Mutations in a nanobody modelled against a B3-domain transcription factor

The target is a protein of the Transcription factor B3-Domain family from Helianthus annuus (sunflower), and the binder is a nanobody. Residues are numbered sequentially along each chain, not by an antibody scheme.

Target sequence: MTETSSSIREPSFCRHLNRADEFIMALPSDATTKLWGVYKAPTNVLIETDDGRKFIVYISEAKGMFFLFNGWSDVITHLGIIFGSFVIFTPLDSTRFKLTYFVNGLLI
Starting nanobody sequence: EVQLVESGGGLVQAGESLRLSCAASGSIFKFSRIGWYRQPPGKQREGVAAIYLEGGTIYAESVKGRFAISKANAKNTVYLQMNSLRPEDTAVYYCKVTDTLGDYWGQGTQVTVSS

Predicted structure:
Amino acid sequence: MTETSSSIREPSFCRHLNRADEFIMALPSDATTKLWGVYKAPTNVLIETDDGRKFIVYISEAKGMFFLFNGWSDVITHLGIIFGSFVIFTPLDSTRFKLTYFVNGLLI
Amino acid sequence: EVQLVESGGGLVQAGESLRLSCAASGSIFKFSRIGWYRQPPGKQREGVAAIYLEGGTIYAESVKGRFAISKANAKNTVYLQMNSLRPEDTAVYYCKVTDTLGDYWGQGTQVTVSS
Repeated sequence: MTETSSSIREPSFCRHLNRADEFIMALPSDATTKLWGVYKAPTNVLIETDDGRKFIVYISEAKGMFFLFNGWSDVITHLGIIFGSFVIFTPLDSTRFKLTYFVNGLLI
Repeated sequence: EVQLVESGGGLVQAGESLRLSCAASGSIFKFSRIGWYRQPPGKQREGVAAIYLEGGTIYAESVKGRFAISKANAKNTVYLQMNSLRPEDTAVYYCKVTDTLGDYWGQGTQVTVSS
């Protein structure tokens, strides 16, 4: 599949989800640099699941790092994501991520 | 291990200010995250403000420019200055610190803003 100017095919990235990440979670710097490096980060992103659920999650910035902030804990709670597991983000474009997560040892 | 006690809440009129304090039973300034959260009536708890290592601060969009988080290392205390309060700021306010072992929450202090 060829890349287009309106759609950026960036690789998936993951985070180990610990309890410190429930309300605020740092995004890996190399992932955010690839997505937003020359441009400013968006105010919010849309997080989507394969079963069609969508969540608005707000981005905050501190000292050049970017964070999922308000809205993120709702994603964890609504989806029942297990602390201590990994979550995988697949950029669909610069403002939308597909979220993949574990339920009972199965990647969803 | 760490106990947190919030104070400074109360009933105020819209447009007024309050300063919340969170006193800790031990050193809290080595924690990776120190912050204030609130739970409005009938809603889920949400983040208000946080301090990261080296003094970075993060605010919810709804409070930017009105609220200020700070800390006093010598007093093991974190503060939330709340200016230009609105009825929508009515909530129980909690301080939280986080380390690799887990979250430590205070008991909360009620803030009620009447119109």

Both the structures and the verdicts below were computed, the verdicts coming from interface scores; nothing was measured in an experiment.

The first trial was T57A, in the binder's CDR2 loop. T57 sat at the edge of the interface, in only marginal contact with E61 and A62 on a strand of the target. The mutation is predicted to be beneficial, and A57 became part of the working design. The new alanine makes the same marginal contacts as the threonine did, so the contacts do not explain the gain. One possibility is that a small nonpolar side chain pays less than threonine for being partly buried there.

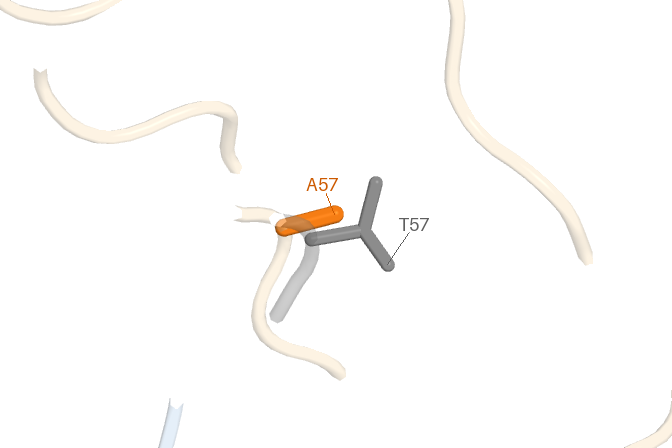
Close-up of T57A, with the old side chain in gray and the new one in orange (target residues are blue in these views, but none is close enough to be drawn here). Here and below, any dashes link polar atoms that lie close in one sampled model; a bond that most other predictions lack is treated as absent in the text.

Next came I58V, one position along in CDR2. I58 is a central hydrophobic contact of the binder, resting against the target's I24, S60, F67 and F69. With valine there, predicted affinity decreases, so the working design kept I58. V58 still reaches the same four residues, which means no contact was lost outright. The likely reason is size: valine is one carbon smaller than isoleucine and probably fills the greasy pocket less well.

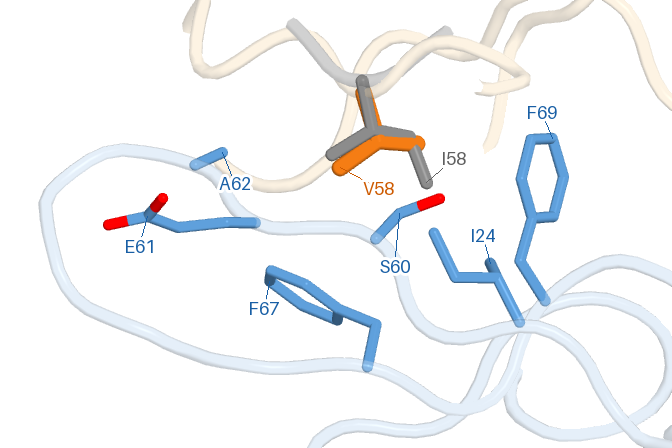
Close-up of I58V, with target residues I24, S60, E61, A62, F67 and F69.

The third trial was G55E, also in CDR2. G55 has no side chain to offer and made only slight contact with the target's K63. This mutation is computed to be strongly favorable, a large gain, and E55 was carried forward. In the model the glutamate lies against M65, and elsewhere the binder's R33 gains a hydrogen bond to the backbone of I24. A plausible reason is charge: E55 brings a negative group into the neighborhood of the positive K63, although the model shows no salt bridge between them.

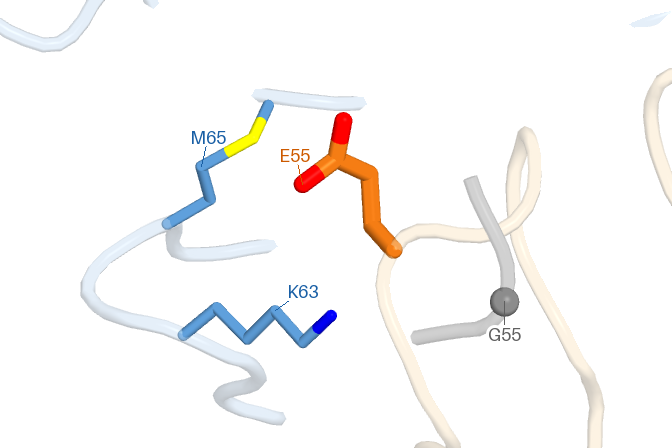
Close-up of G55E, with target residues K63 and M65.

S32Q moved attention to CDR1. S32 is a small polar residue that just reaches A20, on a helix of the target. The glutamine variant is predicted to bind worse, and S32 stayed. Q32 touches A20 as lightly as the serine did, so the longer side chain found nothing new to hold. A likely cost is that a bulkier, flexible polar group has to be accommodated beside a small alanine without any bond in return.

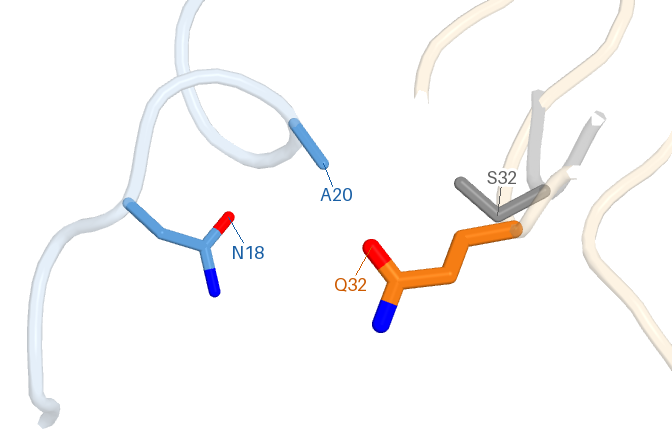
Close-up of S32Q, with target residues N18 and A20.

D103L followed, in CDR3. D103 is an acidic residue close to the target's E22, a pairing of like charges that looks unfavorable on paper. Even so, the change to leucine is computed to be unfavorable, and the working design kept D103. L103 removes the repulsion but makes only slight contact with R19 and E22. Leucine may be a poor fit beside two charged residues, though the contacts do not really account for the loss.

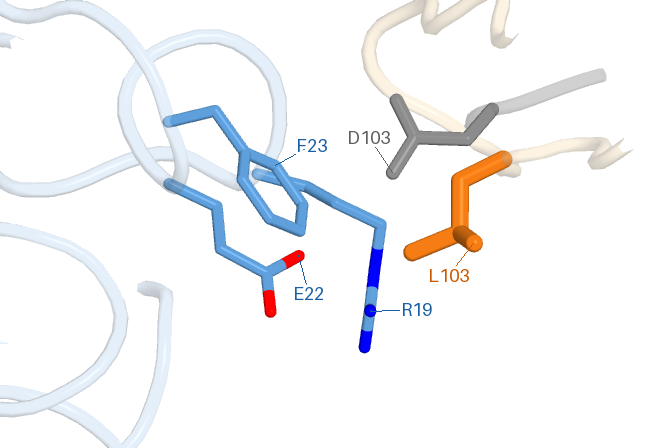
Close-up of D103L, with target residues R19, E22 and F23.

The sixth trial joined two mutations, F29S + G56Y. F29, in CDR1, had no steady contact with the target, while G56, in CDR2, lightly touched A62 and K63. Together they are predicted to be beneficial, and both S29 and Y56 entered the working design. S29 still touches nothing steadily, but Y56 lies against A62, K63, M65 and F67, and the neighboring E55 shifts its packing from M65 to K63. The broad aromatic ring of Y56 probably contributes through these contacts, but the two mutations were never separated, so the gain belongs to the pair.

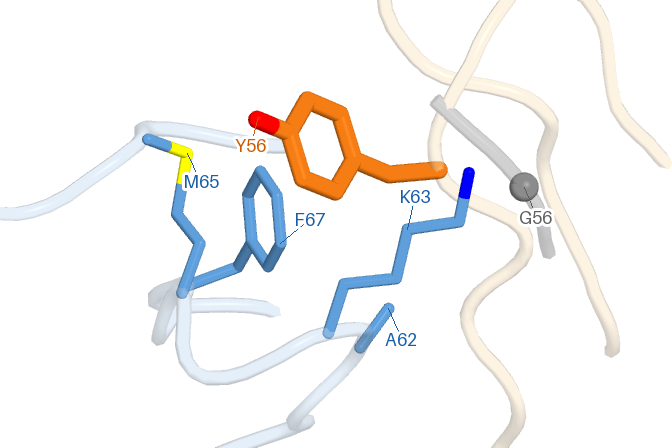
Close-up of G56Y, with target residues A62, K63, M65 and F67.

R33I was tried next, in CDR1. R33 does several jobs at once in the working design: it forms a salt bridge with the target's D21, hydrogen-bonds to the backbone of A20 and I24, and packs against those same two residues. Replacing it with isoleucine is predicted to be deleterious, so R33 remained. I33 keeps the packing on A20 and I24 but has no charge or polar group to replace the rest. Some neighbors also rearrange: T98 now packs on R19 and D103 on F23, while Y37 leaves F23 and I58 leaves S60. The simplest inference is that D21 loses its positive partner.

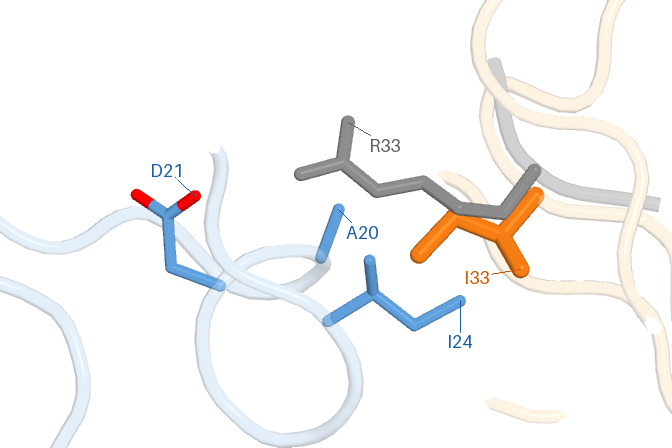
Close-up of R33I, with target residues A20, D21 and I24.

The double mutation R33I + G102S came after that. R33 had the roles just described, and G102, in CDR3, had no steady target contact. Predicted affinity decreases for the pair, and neither was adopted. I33 again keeps only its packing on A20 and I24, and S102 lightly touches R19. CDR3 did pick up contacts, including backbone-to-backbone hydrogen bonds from D99 to A20 and from T100 to R19, and D103 is no longer close to E22. Those apparently did not make up for the missing arginine, though the effect of G102S by itself remains unknown.

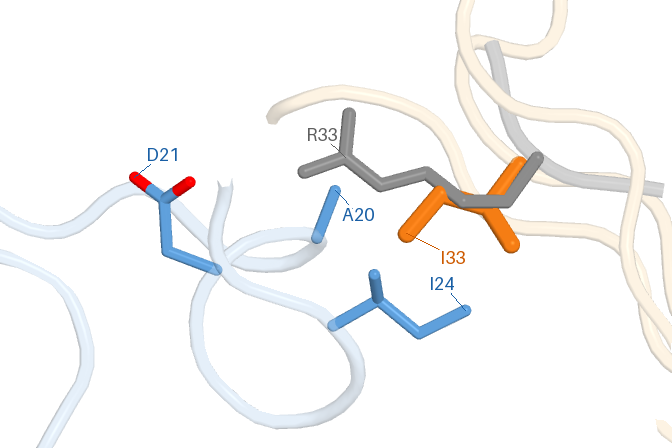
Close-up of R33I from the R33I + G102S variant, with target residues A20, D21 and I24.

With I58L, the trials returned to the hydrophobic position in CDR2, where I58 packs on I24, S60, F67 and F69. The swap to leucine is predicted to be neutral, and the working design was left as it was. L58 holds on to I24, S60 and F67 but no longer packs on F69. Leucine has the same number of carbons as isoleucine and is just as greasy, which may be why the different shape costs so little.

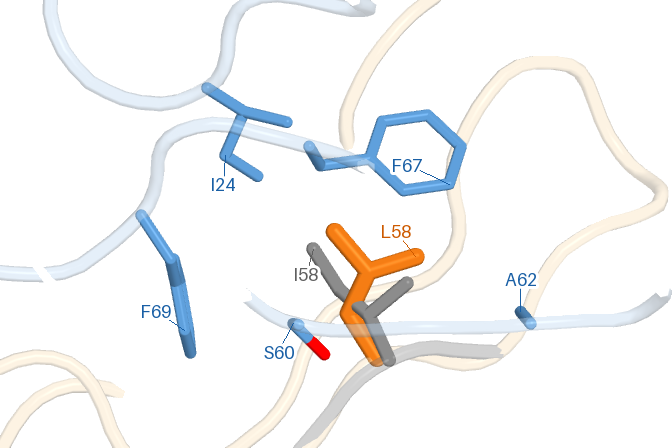
Close-up of I58L, with target residues I24, S60, A62, F67 and F69.

T100A is a CDR3 mutation at a residue with no steady target contact in the working design. It made no clear difference to the prediction, and T100 was kept. A100 has no steady contact either. Trimming a side chain that the target hardly meets would be expected to matter little.

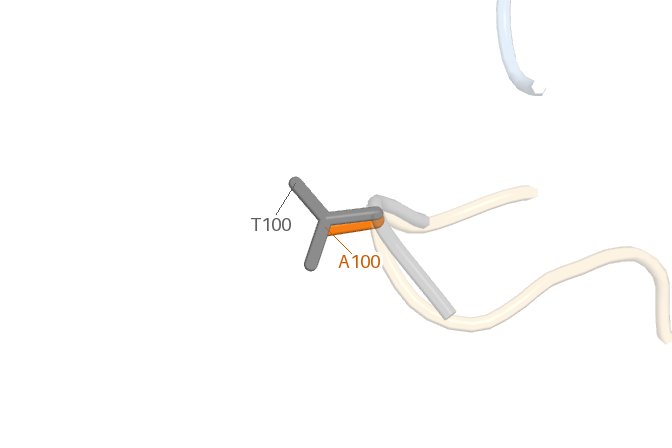
Close-up of T100A, with no target residue close enough to be drawn.

L101V is the neighboring change in CDR3. L101 only grazes the target's R19. Here too the mutation is computed to be about neutral, and L101 stayed in place. V101 grazes R19 in the same way, and since one modest hydrophobic side chain replaced another at the margin of the interface, a flat result is unsurprising.

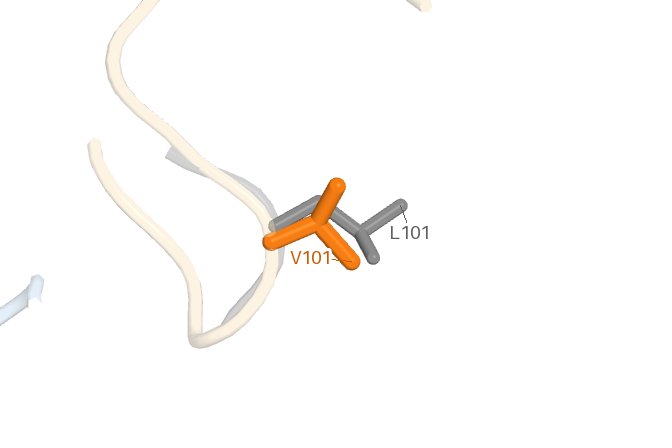
Close-up of L101V, with no target residue close enough to be drawn.

R33K tested the CDR1 arginine against the other common positively charged residue. R33, as before, combines the salt bridge to D21 with hydrogen bonds to the backbone of A20 and I24 and packing on both. The lysine variant is predicted to bind worse, so the arginine was retained. K33 preserves the salt bridge, the hydrogen bond to the backbone of A20 and the packing on I24, but loses the hydrogen bond to I24 and the packing on A20. Positive charge alone therefore seems insufficient; arginine's larger head group, with more hydrogen-bonding capacity, probably matters as well.

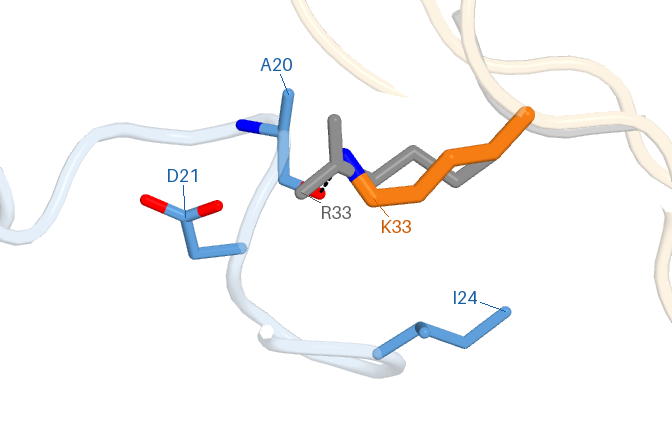
Close-up of R33K, with target residues A20, D21 and I24.

D99S removed a negative charge from CDR3. D99 made only slight contact with A20. Its replacement is predicted to be neutral, and D99 remained in the working design. S99 has no steady contact with the target, so a faint touch was lost at no visible cost. This suggests that the aspartate's charge was not doing much for binding in the model.

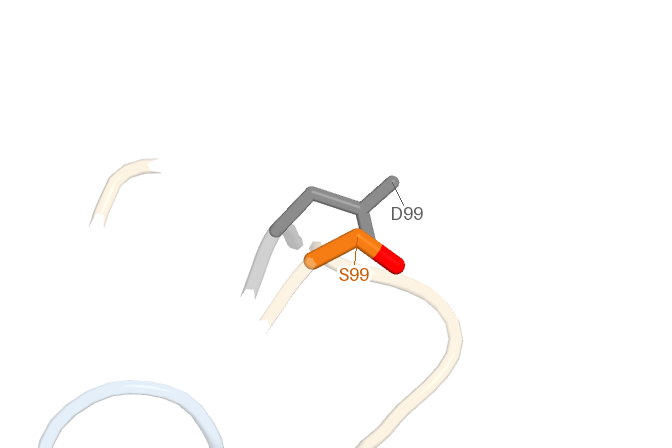
Close-up of D99S, with no target residue close enough to be drawn.

I58W put the largest natural side chain at the CDR2 position where I58 packs on I24, S60, F67 and F69. The variant is computed to be strongly unfavorable, a large loss, and I58 stayed. The modelling did not settle on a trustworthy placement for this complex, so there are no new contacts to interpret. Tryptophan is much bulkier than isoleucine, and the likely explanation is that the space between these target residues cannot take it.

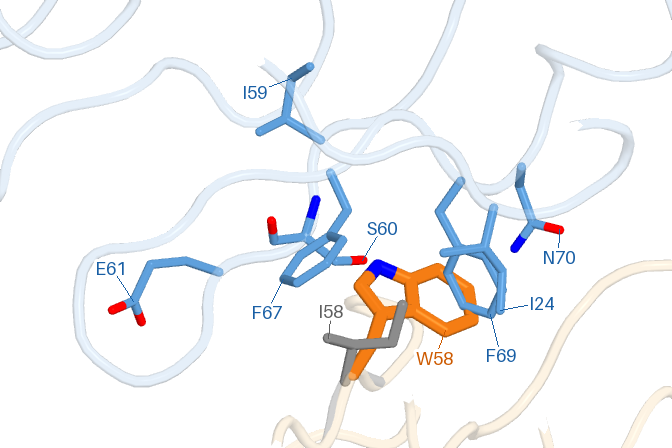
Close-up of I58W, with the variant laid onto the earlier design's pose and target residues I24, I59, S60, E61, F67, F69 and N70.

A57P revisited the CDR2 position now held by alanine, which has marginal contact with E61 and A62. Proline there is predicted to perform about the same, so A57 was kept. P57 makes the same light contacts. Both side chains are small and nonpolar, which may be why the model hardly distinguishes them.

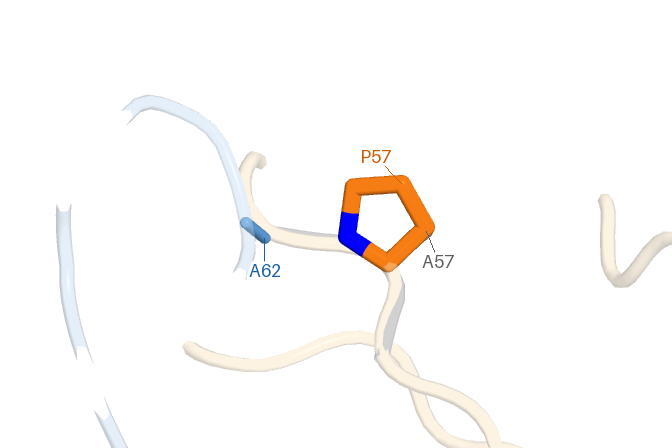
Close-up of A57P, with target residue A62.

R33I + D99S combined two mutations already seen separately. R33 carried its salt bridge, hydrogen bonds and packing, and D99 its slight contact with A20. The pair is predicted to be deleterious, and the working design did not change. I33 packs on A20 and I24 only, and S99 now brushes R19. Around them, Y52 gains packing on I24, D103 packs on F23, and the backbone of T100 hydrogen-bonds to R19, while Y37 and W105 lose F23 and I58 loses S60. As D99S was neutral by itself and R33I was not, losing the arginine is the likelier cause.

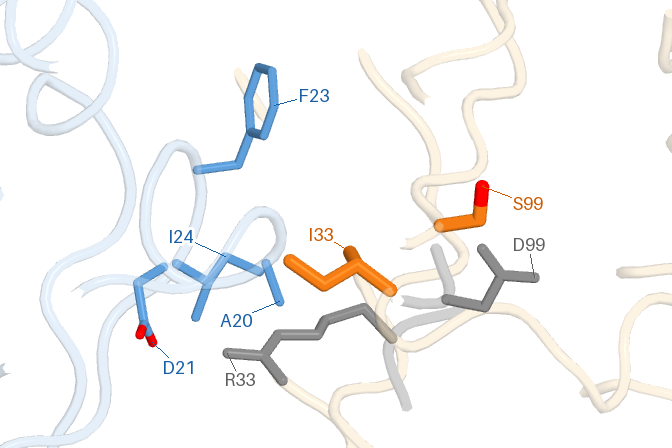
Close-up of R33I + D99S, with target residues A20, D21, F23 and I24.

The best design overall is therefore the start plus T57A, G55E, F29S and G56Y. It is predicted to bind far better than the starting nanobody, and its modelled interface is confident.

Final nanobody sequence: EVQLVESGGGLVQAGESLRLSCAASGSISKFSRIGWYRQPPGKQREGVAAIYLEEYAIYAESVKGRFAISKANAKNTVYLQMNSLRPEDTAVYYCKVTDTLGDYWGQGTQVTVSS

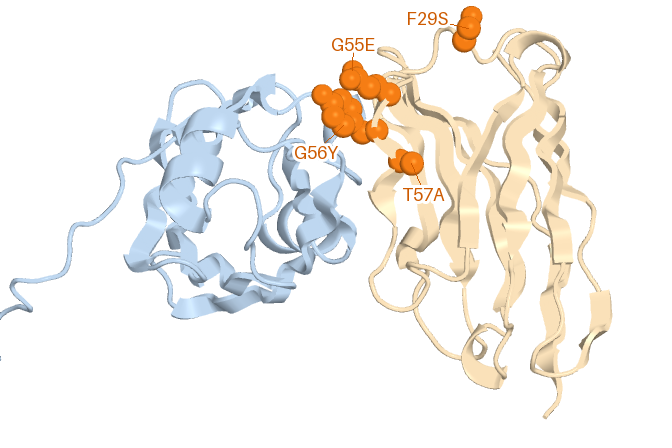
The whole final complex, with the target in pale blue, the binder in pale orange, and the side chains that differ from the start as orange spheres.

What the predictions favor for this target begins with two anchors. Position 33 calls for arginine, which pairs with D21 and bonds to the backbone of A20 and I24; lysine keeps the charge but is predicted to be worse, as is isoleucine. Position 58 calls for a mid-sized aliphatic side chain against I24, S60 and F67: isoleucine and leucine score alike, valine seems too small, and tryptophan far too large.

The rest of CDR2 is where the gains arose. Glutamate at 55, near K63, brought the largest single improvement. Tyrosine at 56 covers A62, K63, M65 and F67 and looks useful, but it was only tested together with F29S, so its own share is uncertain. Position 57 favors something small and nonpolar, with alanine and proline about equal and both apparently safer than threonine.

Things to avoid are a longer polar side chain at 32 and leucine at 103, even though the aspartate there sits near the like-charged E22. Positions 99, 100 and 101 tolerated the single changes tried, so they offer freedom but, so far, no predicted gain.